# Designing an antibody against KhpA

The target was the RNA-binding protein KhpA from Acidobacteriota, or possibly one domain of it.

Target sequence: MNFEAFVTDVLTPVLDHPEALRVEVKGEGRKMDVLIFAEPKDRGRIIGKGGRMISSLRTLAKAAGEKAGLNVSLELYDGDEPRER

Starting Fv, its heavy (HC) and light (LC) chains each numbered sequentially: VH: EVQLQESGPSLVKPSQTLSLTCSVTGDSITSNRLSWIRKFPGNKLEYMGYIFSERYTYYHPSLKSRISITRDTSKNQYYLQLNSVTTEDTATYYCASVDGEVWGAGTTVTVSS VL: DIVLTQSPATLSVTPGDSVSLSCRASQSIGEVLHWYQQKSHESPRLLIKYAAQRLSGIPSRFSGSGSGTDFTLSINSVETEDFGMYFCQQTLQGPRTFGGGTKLEIK

Predicted structure:
Amino acid sequence: MNFEAFVTDVLTPVLDHPEALRVEVKGEGRKMDVLIFAEPKDRGRIIGKGGRMISSLRTLAKAAGEKAGLNVSLELYDGDEPRER
Amino acid sequence: EVQLQESGPSLVKPSQTLSLTCSVTGDSITSNRLSWIRKFPGNKLEYMGYIFSERYTYYHPSLKSRISITRDTSKNQYYLQLNSVTTEDTATYYCASVDGEVWGAGTTVTVSS
Amino acid sequence: DIVLTQSPATLSVTPGDSVSLSCRASQSIGEVLHWYQQKSHESPRLLIKYAAQRLSGIPSRFSGSGSGTDFTLSINSVETEDFGMYFCQQTLQGPRTFGGGTKLEIK
């Protein structure tokens, strides 16, 4: 599964600033980390009420990863100064 | 099944650099994402920062000028370096997964002359 | 910085009592608040995430509620193993911050 494309497709319709969305995917062996960067004002929308949006994204990513033999984690960057690539 | 363990000196002199290691054992998604938290005397907790990968770190603004969080993936270890310490840096230091679900046992560091 | 204010600072109870611990945020954090327990000589243990989601393995006597600025951790029928410190934490906006803690102690 292309986790960058998957997360982007899910989040774009719900963000006020989808143009600021960036998804970084890093793999090491069986581990795969997905880090989401977004406009600070959009973080609450990515998390969702009761954390349901971000929890659902983690669950789907983990399930898809398990099918491919991967251990996937997903995290939203919550700092004030996004890093350059 | 994931375990985290801090190691390093228990005593550091003012103006020196505090260097701690977090060793990760077990197969875990947290081995690529790790945070450092400290607990001061008086039970105040401070989130010091985290590392997602070698390119992506977050540091508490008050520590940004003197903190470094790094990792060595070949050794499955993460490192905390805190420069120019003062007695106000005396605390118990923890490494933990970024989601807070797994914590090390903690290591107490005293900064004293 | 988002300041989390916990009250009371100390809560003295008898096992079997039901209690509520308060955490108040200096600005709205939605539901992005988490609760930890820390017993003497132990590391913090995550109990509740996102205001009300109890982690697997956490006894059902623990529950969380609230949104915006006011949050509550409830313990229905306190057991002797529950005594210790309780901390709230927000992760909506950096720096991630903790409350000052509530000490739950035996009366």

Every structure and outcome here was computed by a model, and remains plausible but untested.

## The heavy chain and the target's strands

The first round modeled HC Ser31→Asn, HC Glu54→Ser and LC Gly30→Asp, which together appeared to enhance binding. HC position 31 traded a hydrogen bond to the target's Lys31 for a backbone bond to its Ser73. HC Ser54 and LC Asp30 only grazed the target's Lys26 and Gly44, respectively. No single change could be credited, and all three were kept.

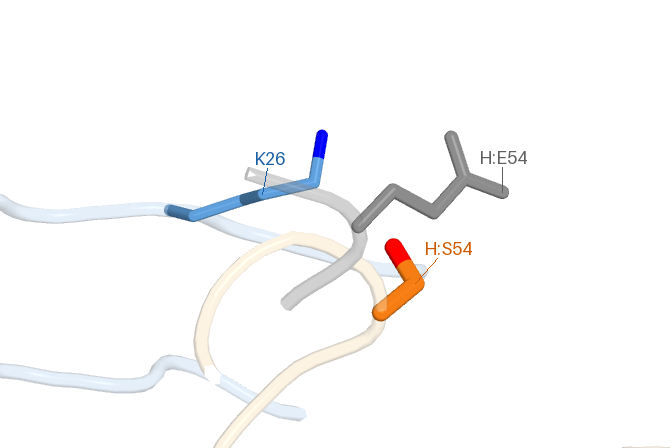
HC Glu54→Ser is shown near the target's Lys26, with the old side chain gray, the new one orange and target residues blue. Each close-up shows one of several predicted models, with close polar atoms joined by dashes; some don't hold up in repeat predictions, and the text doesn't count them.

From what the model said, HC Val98→Lys in CDR-H3 likely enhanced binding, and it was kept too. Valine had brushed the target's Glu75, while lysine found no lasting partner. The benefit may have been indirect, since HC Arg55 gained salt bridges to the target's Glu28 and Asp33.

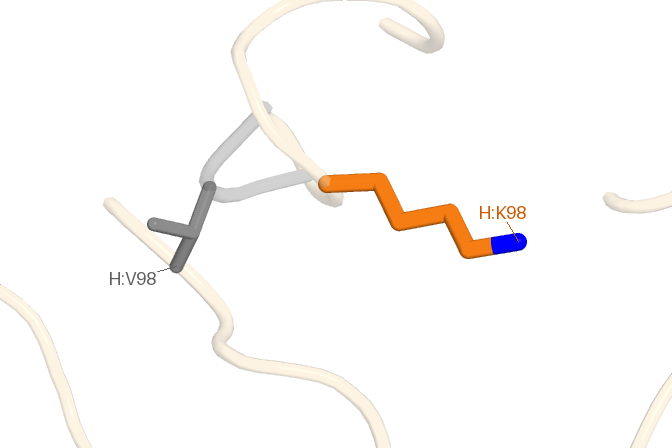
HC Val98→Lys is shown with the old binder overlaid on the new pose and no target residue close enough to draw.

## Around the target's Glu75 and Asp78

What LC Arg96→Lys did to predicted binding was weaken it greatly. Both versions of this CDR-L3 residue formed a salt bridge with the target's Asp78, but HC Arg55 lost its bridges. Charge alone was apparently insufficient; arginine's reach and broad tip may have helped position the antibody.

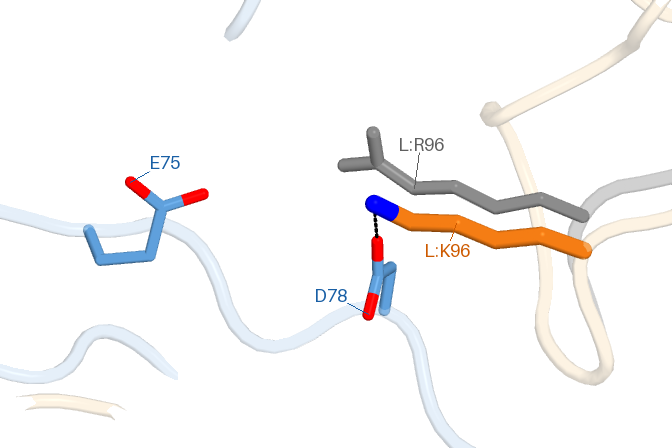
LC Arg96→Lys is shown with the target's Glu75 and Asp78.

On the next prediction, HC Phe52→Lys in CDR-H2 would make binding much weaker. Phenylalanine had rested against the target's Leu35, Ser73, Leu74 and Glu75. Lysine gained a salt bridge to its Asp33 and a hydrogen bond to Ser73, but left Leu35 and Leu74. This strand surface seemed to prefer a nonpolar partner despite its acidic residues.

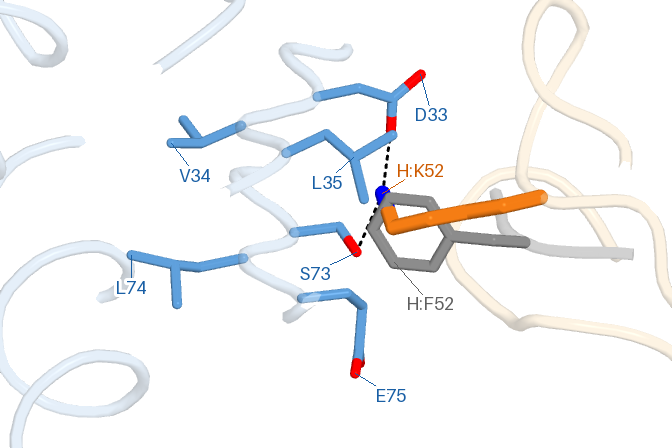
HC Phe52→Lys is shown with target residues including Asp33, Leu35, Ser73 and Glu75.

Modeled next were HC Tyr50→Trp, HC Phe52→Arg and LC Tyr50→Leu, which appeared to impair binding severely. The original rings had touched, respectively, the target's Asp78, its strands, and its Ile47, Gly50 and Gly51. The variant could not be placed reliably, leaving the cause unresolved.

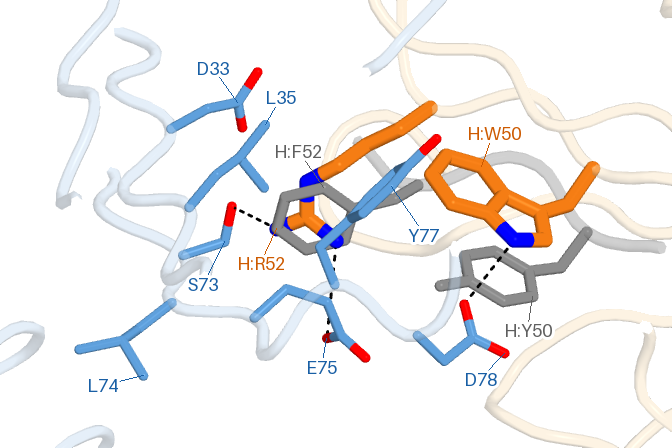
HC Phe52→Arg and HC Tyr50→Trp are shown with target residues including Leu35, Glu75 and Asp78.

According to the model, HC Arg33→Gln in CDR-H1 likely had little effect on binding, so arginine stayed. The pose shifted, and glutamine gave up a salt bridge to the target's Glu75 but hydrogen-bonded to its Ser73. It also removed a positive charge near the target's Arg58, which may have evened the trade.

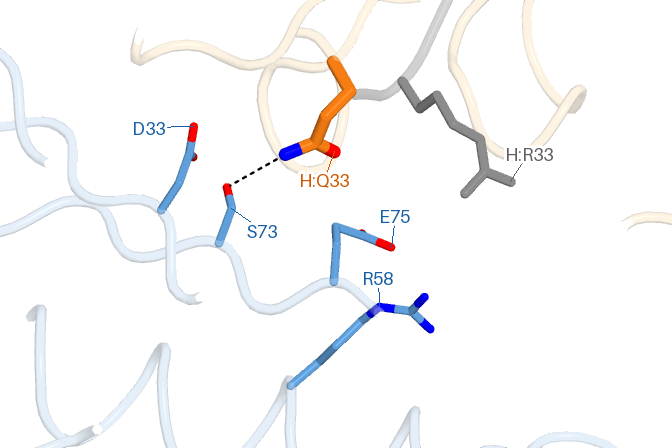
HC Arg33→Gln is shown with the target's Asp33, Arg58, Ser73 and Glu75.

## CDR-H2 and the light chain's helix contacts

The computed effect of HC Arg55→Asp, LC Val32→Tyr and LC Leu92→Gln was to weaken binding sharply. HC Arg55 had paired with the target's Glu28 and Asp33, while LC Val32 and Leu92 had leaned on its Ile47 and Arg43. Aspartate might have repelled those acids, but no trustworthy pose emerged to show it.

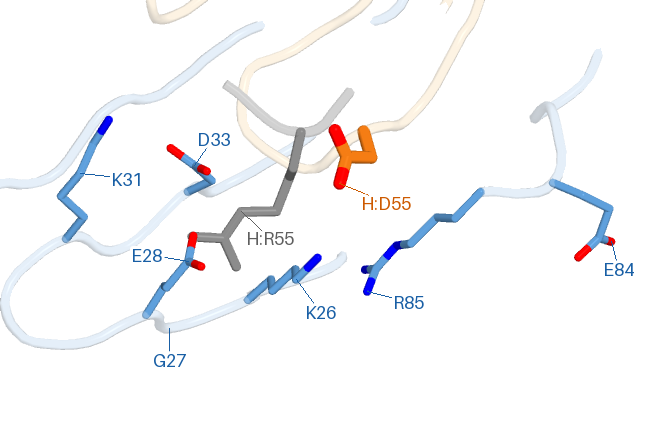
HC Arg55→Asp is shown with target residues including Lys26, Glu28 and Asp33.

As predicted here, LC Leu92→Phe would make binding weaker. Both residues lay against the target's Arg43 and bonded to it through their backbone, so local contacts did not explain the loss. Farther away, HC Tyr56 and Thr57 let go of the target's Pro82 and Arg83.

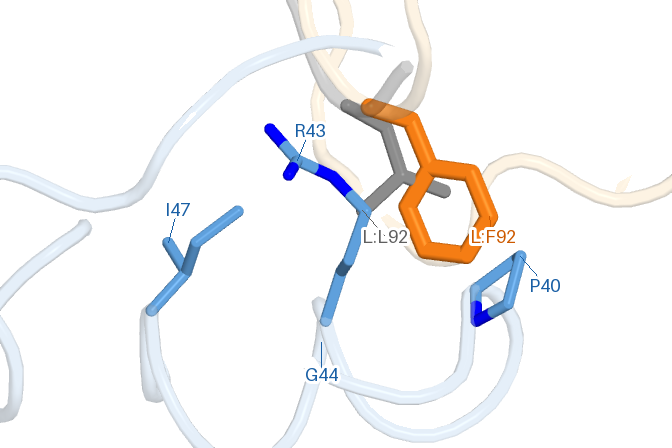
LC Leu92→Phe is shown with the target's Pro40, Arg43, Gly44 and Ile47.

The following round modeled HC Ser53→Lys, LC Gln53→Leu and LC Leu92→Asp, and they appeared to impair binding greatly. HC Ser53 had hydrogen-bonded to the target's Lys31 and Asp33, and the LC residues had touched its Gly50 and Arg43. Lysine may have fitted poorly beside the target's Lys31, though the new arrangement was too uncertain to read.

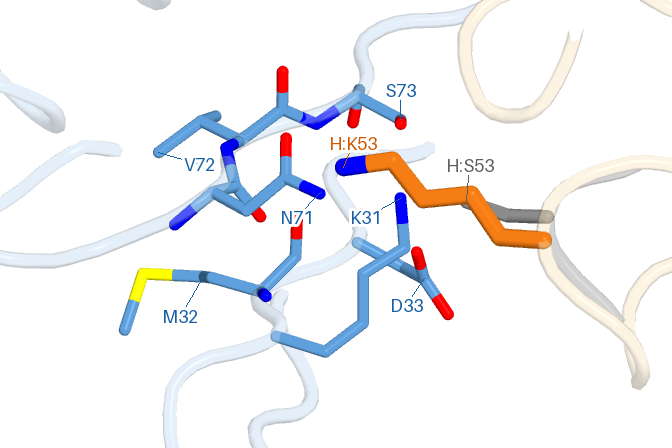
HC Ser53→Lys is overlaid on the earlier pose, with target residues including Lys31 and Asp33.

By the model's account, HC Tyr50→His, HC Ile51→Thr and LC Leu92→Glu likely diminished binding severely. These positions had bonded to the target's Asp78, skimmed its Arg85 and rested on its Arg43, respectively. Glutamate might have complemented Arg43, but the model settled on no dependable complex, and the three effects could not be separated.

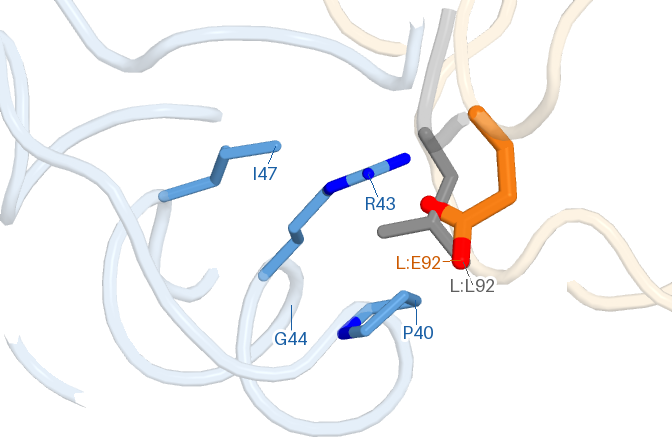
LC Leu92→Glu is shown with the target's Pro40, Arg43, Gly44 and Ile47.

## The target's strands and its Tyr77 loop

What HC Phe52→Leu did to predicted binding was strengthen it, and leucine joined the best design so far. The pose shifted, with leucine against the target's Asp33 and Glu75 and away from its Leu35. HC Ser53 gained a backbone bond to that Asp33, and HC Tyr50 a further bond to the target's Asp78. A smaller, still nonpolar side chain may have let its neighbors settle in.

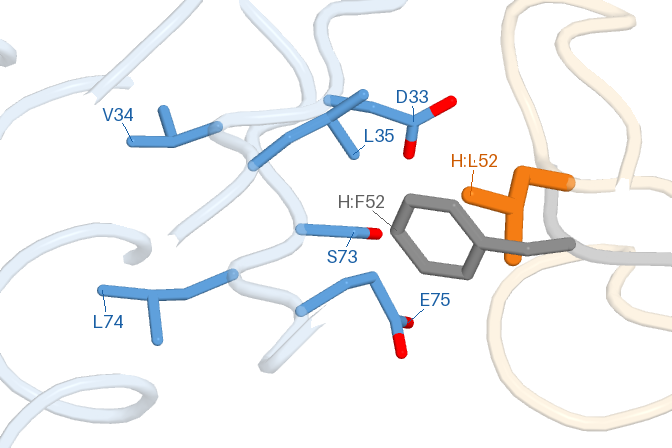
HC Phe52→Leu is shown with target residues including Asp33, Leu35 and Glu75.

On this round's prediction, HC Tyr56→His would make binding weaker. Tyrosine had spanned the target's Lys26, Leu35 and Tyr77; histidine kept only Leu35 of these and picked up Pro82. Neighboring CDR-H2 contacts also slipped, suggesting that the larger ring had steadied the loop.

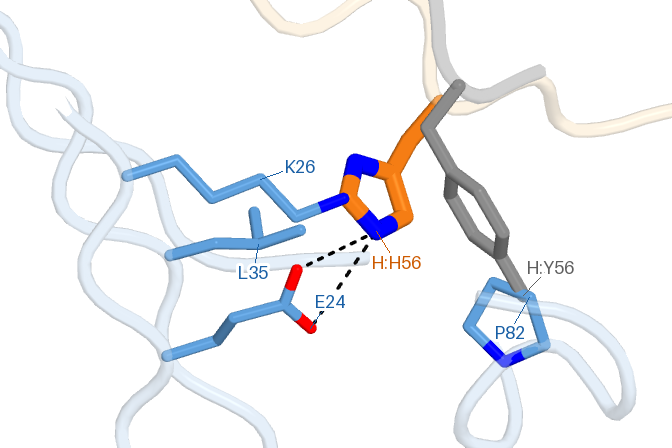
HC Tyr56→His is shown with the old binder overlaid on the new pose, near the target's Glu24, Lys26, Leu35 and Pro82.

Then HC Tyr50→Asn, HC Ser53→Asn and HC Tyr58→Asp were modeled, and appeared to impair binding. In a shifted pose, HC Asn50 lost hold of the target's Asp78, and HC Asn53 touched its Asp33 without the earlier bond. HC Asp58 bonded to the target's Tyr77 but no longer covered Asp78 and Gly79. The shorter replacements for tyrosine probably reached too little of that loop.

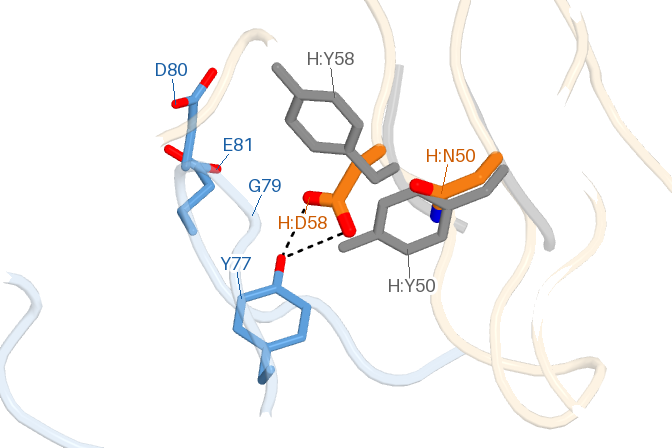
HC Tyr58→Asp and HC Tyr50→Asn are shown with the old binder overlaid on the new pose, near target residues including Tyr77 and Gly79.

From what the model said, HC Arg55→Tyr, HC Tyr56→Met and LC Glu31→Tyr likely diminished binding greatly. HC position 55 lost its salt bridge to the target's Glu28, and methionine left its Lys26 and Leu35. LC Tyr31 exchanged a bond to the target's Gly50 backbone for bonds to Gly44, Gly48 and Lys49, apparently without making up the loss.

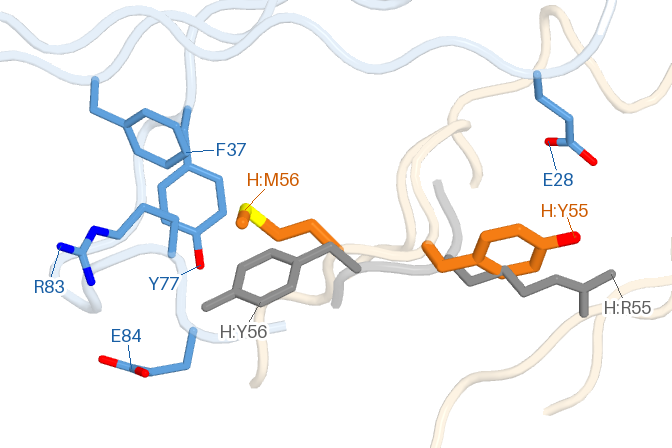
HC Tyr56→Met and HC Arg55→Tyr are shown with the old binder overlaid on the new pose, near target residues including Glu28, Tyr77 and Arg83.

What HC Asn31→Ser, HC Arg33→Tyr and HC Leu52→Phe did to computed binding was weaken it sharply. HC position 31 lost only faint contacts, tyrosine touched the target's Glu75 without a salt bridge, and phenylalanine returned to its Leu35. Two changes undid parts of earlier gains, and glutamine had shown the bridge to be replaceable, so tyrosine could not be singled out.

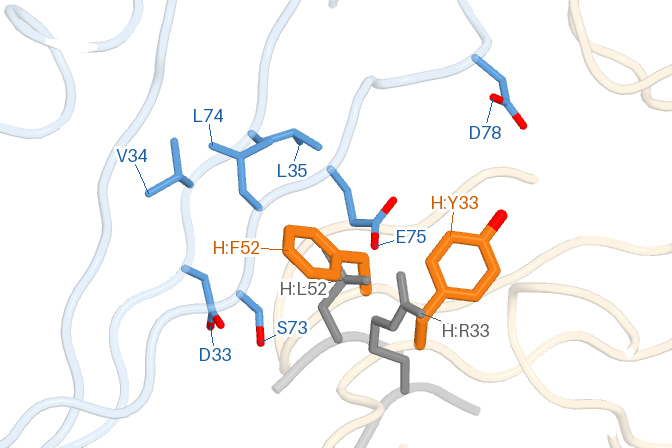
HC Leu52→Phe and HC Arg33→Tyr are shown with target residues including Asp33, Leu35 and Glu75.

On the model's prediction, HC Tyr50→Phe would make binding far weaker. Tyrosine had hydrogen-bonded to both the backbone and side chain of the target's Asp78, whereas phenylalanine merely rested on its Tyr77. Only a hydroxyl had been removed, so that group probably anchored the loop.

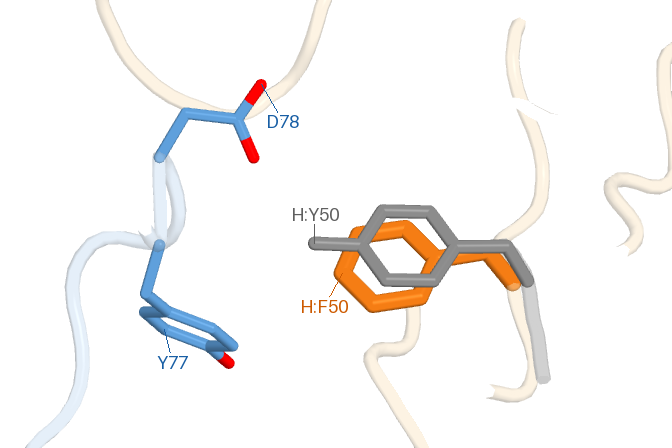
HC Tyr50→Phe is shown with the target's Tyr77 and Asp78.

## What KhpA wants from a binder

The best design overall carried HC Ser31→Asn, HC Phe52→Leu, HC Glu54→Ser, HC Val98→Lys and LC Gly30→Asp. It was predicted to bind far better than the start, with a confidently modeled interface.

Final sequence: VH: EVQLQESGPSLVKPSQTLSLTCSVTGDSITNNRLSWIRKFPGNKLEYMGYILSSRYTYYHPSLKSRISITRDTSKNQYYLQLNSVTTEDTATYYCASKDGEVWGAGTTVTVSS VL: DIVLTQSPATLSVTPGDSVSLSCRASQSIDEVLHWYQQKSHESPRLLIKYAAQRLSGIPSRFSGSGSGTDFTLSINSVETEDFGMYFCQQTLQGPRTFGGGTKLEIK

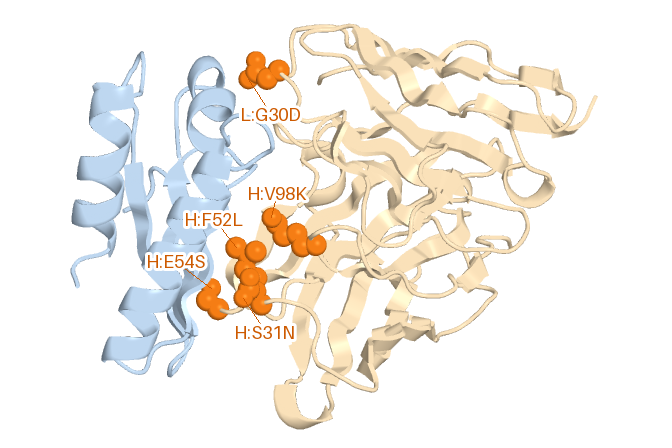
The final complex is shown with the target pale blue, the binder pale orange and side chains that differ from the start as orange spheres.

The predictions favored holding the target's Asp78 with a tyrosine hydroxyl at HC 50 and an arginine at LC 96. Across the strands, they favored compact, nonpolar leucine at HC 52 and broad tyrosine at HC 56. They also favored lysine at HC 98, which paired with the target's Glu75 in the final model, while HC 33 accepted arginine or glutamine. Against the target's Arg43, LC 92 did best as leucine.

Other contacts were never tested singly: HC Ser53 and Ser54 bonding to the target's Asp33, HC Arg55 pairing with its Glu28, HC Tyr58 covering its Tyr77 loop, and LC Val32 and Tyr50 resting on its Ile47.

The predictions argued against a positive charge at HC 52, lysine at LC 96, histidine at HC 56, phenylalanine at LC 92 and losing the hydroxyl at HC 50. Even on this charged surface, a salt bridge did not appear to compensate for a poorer fit.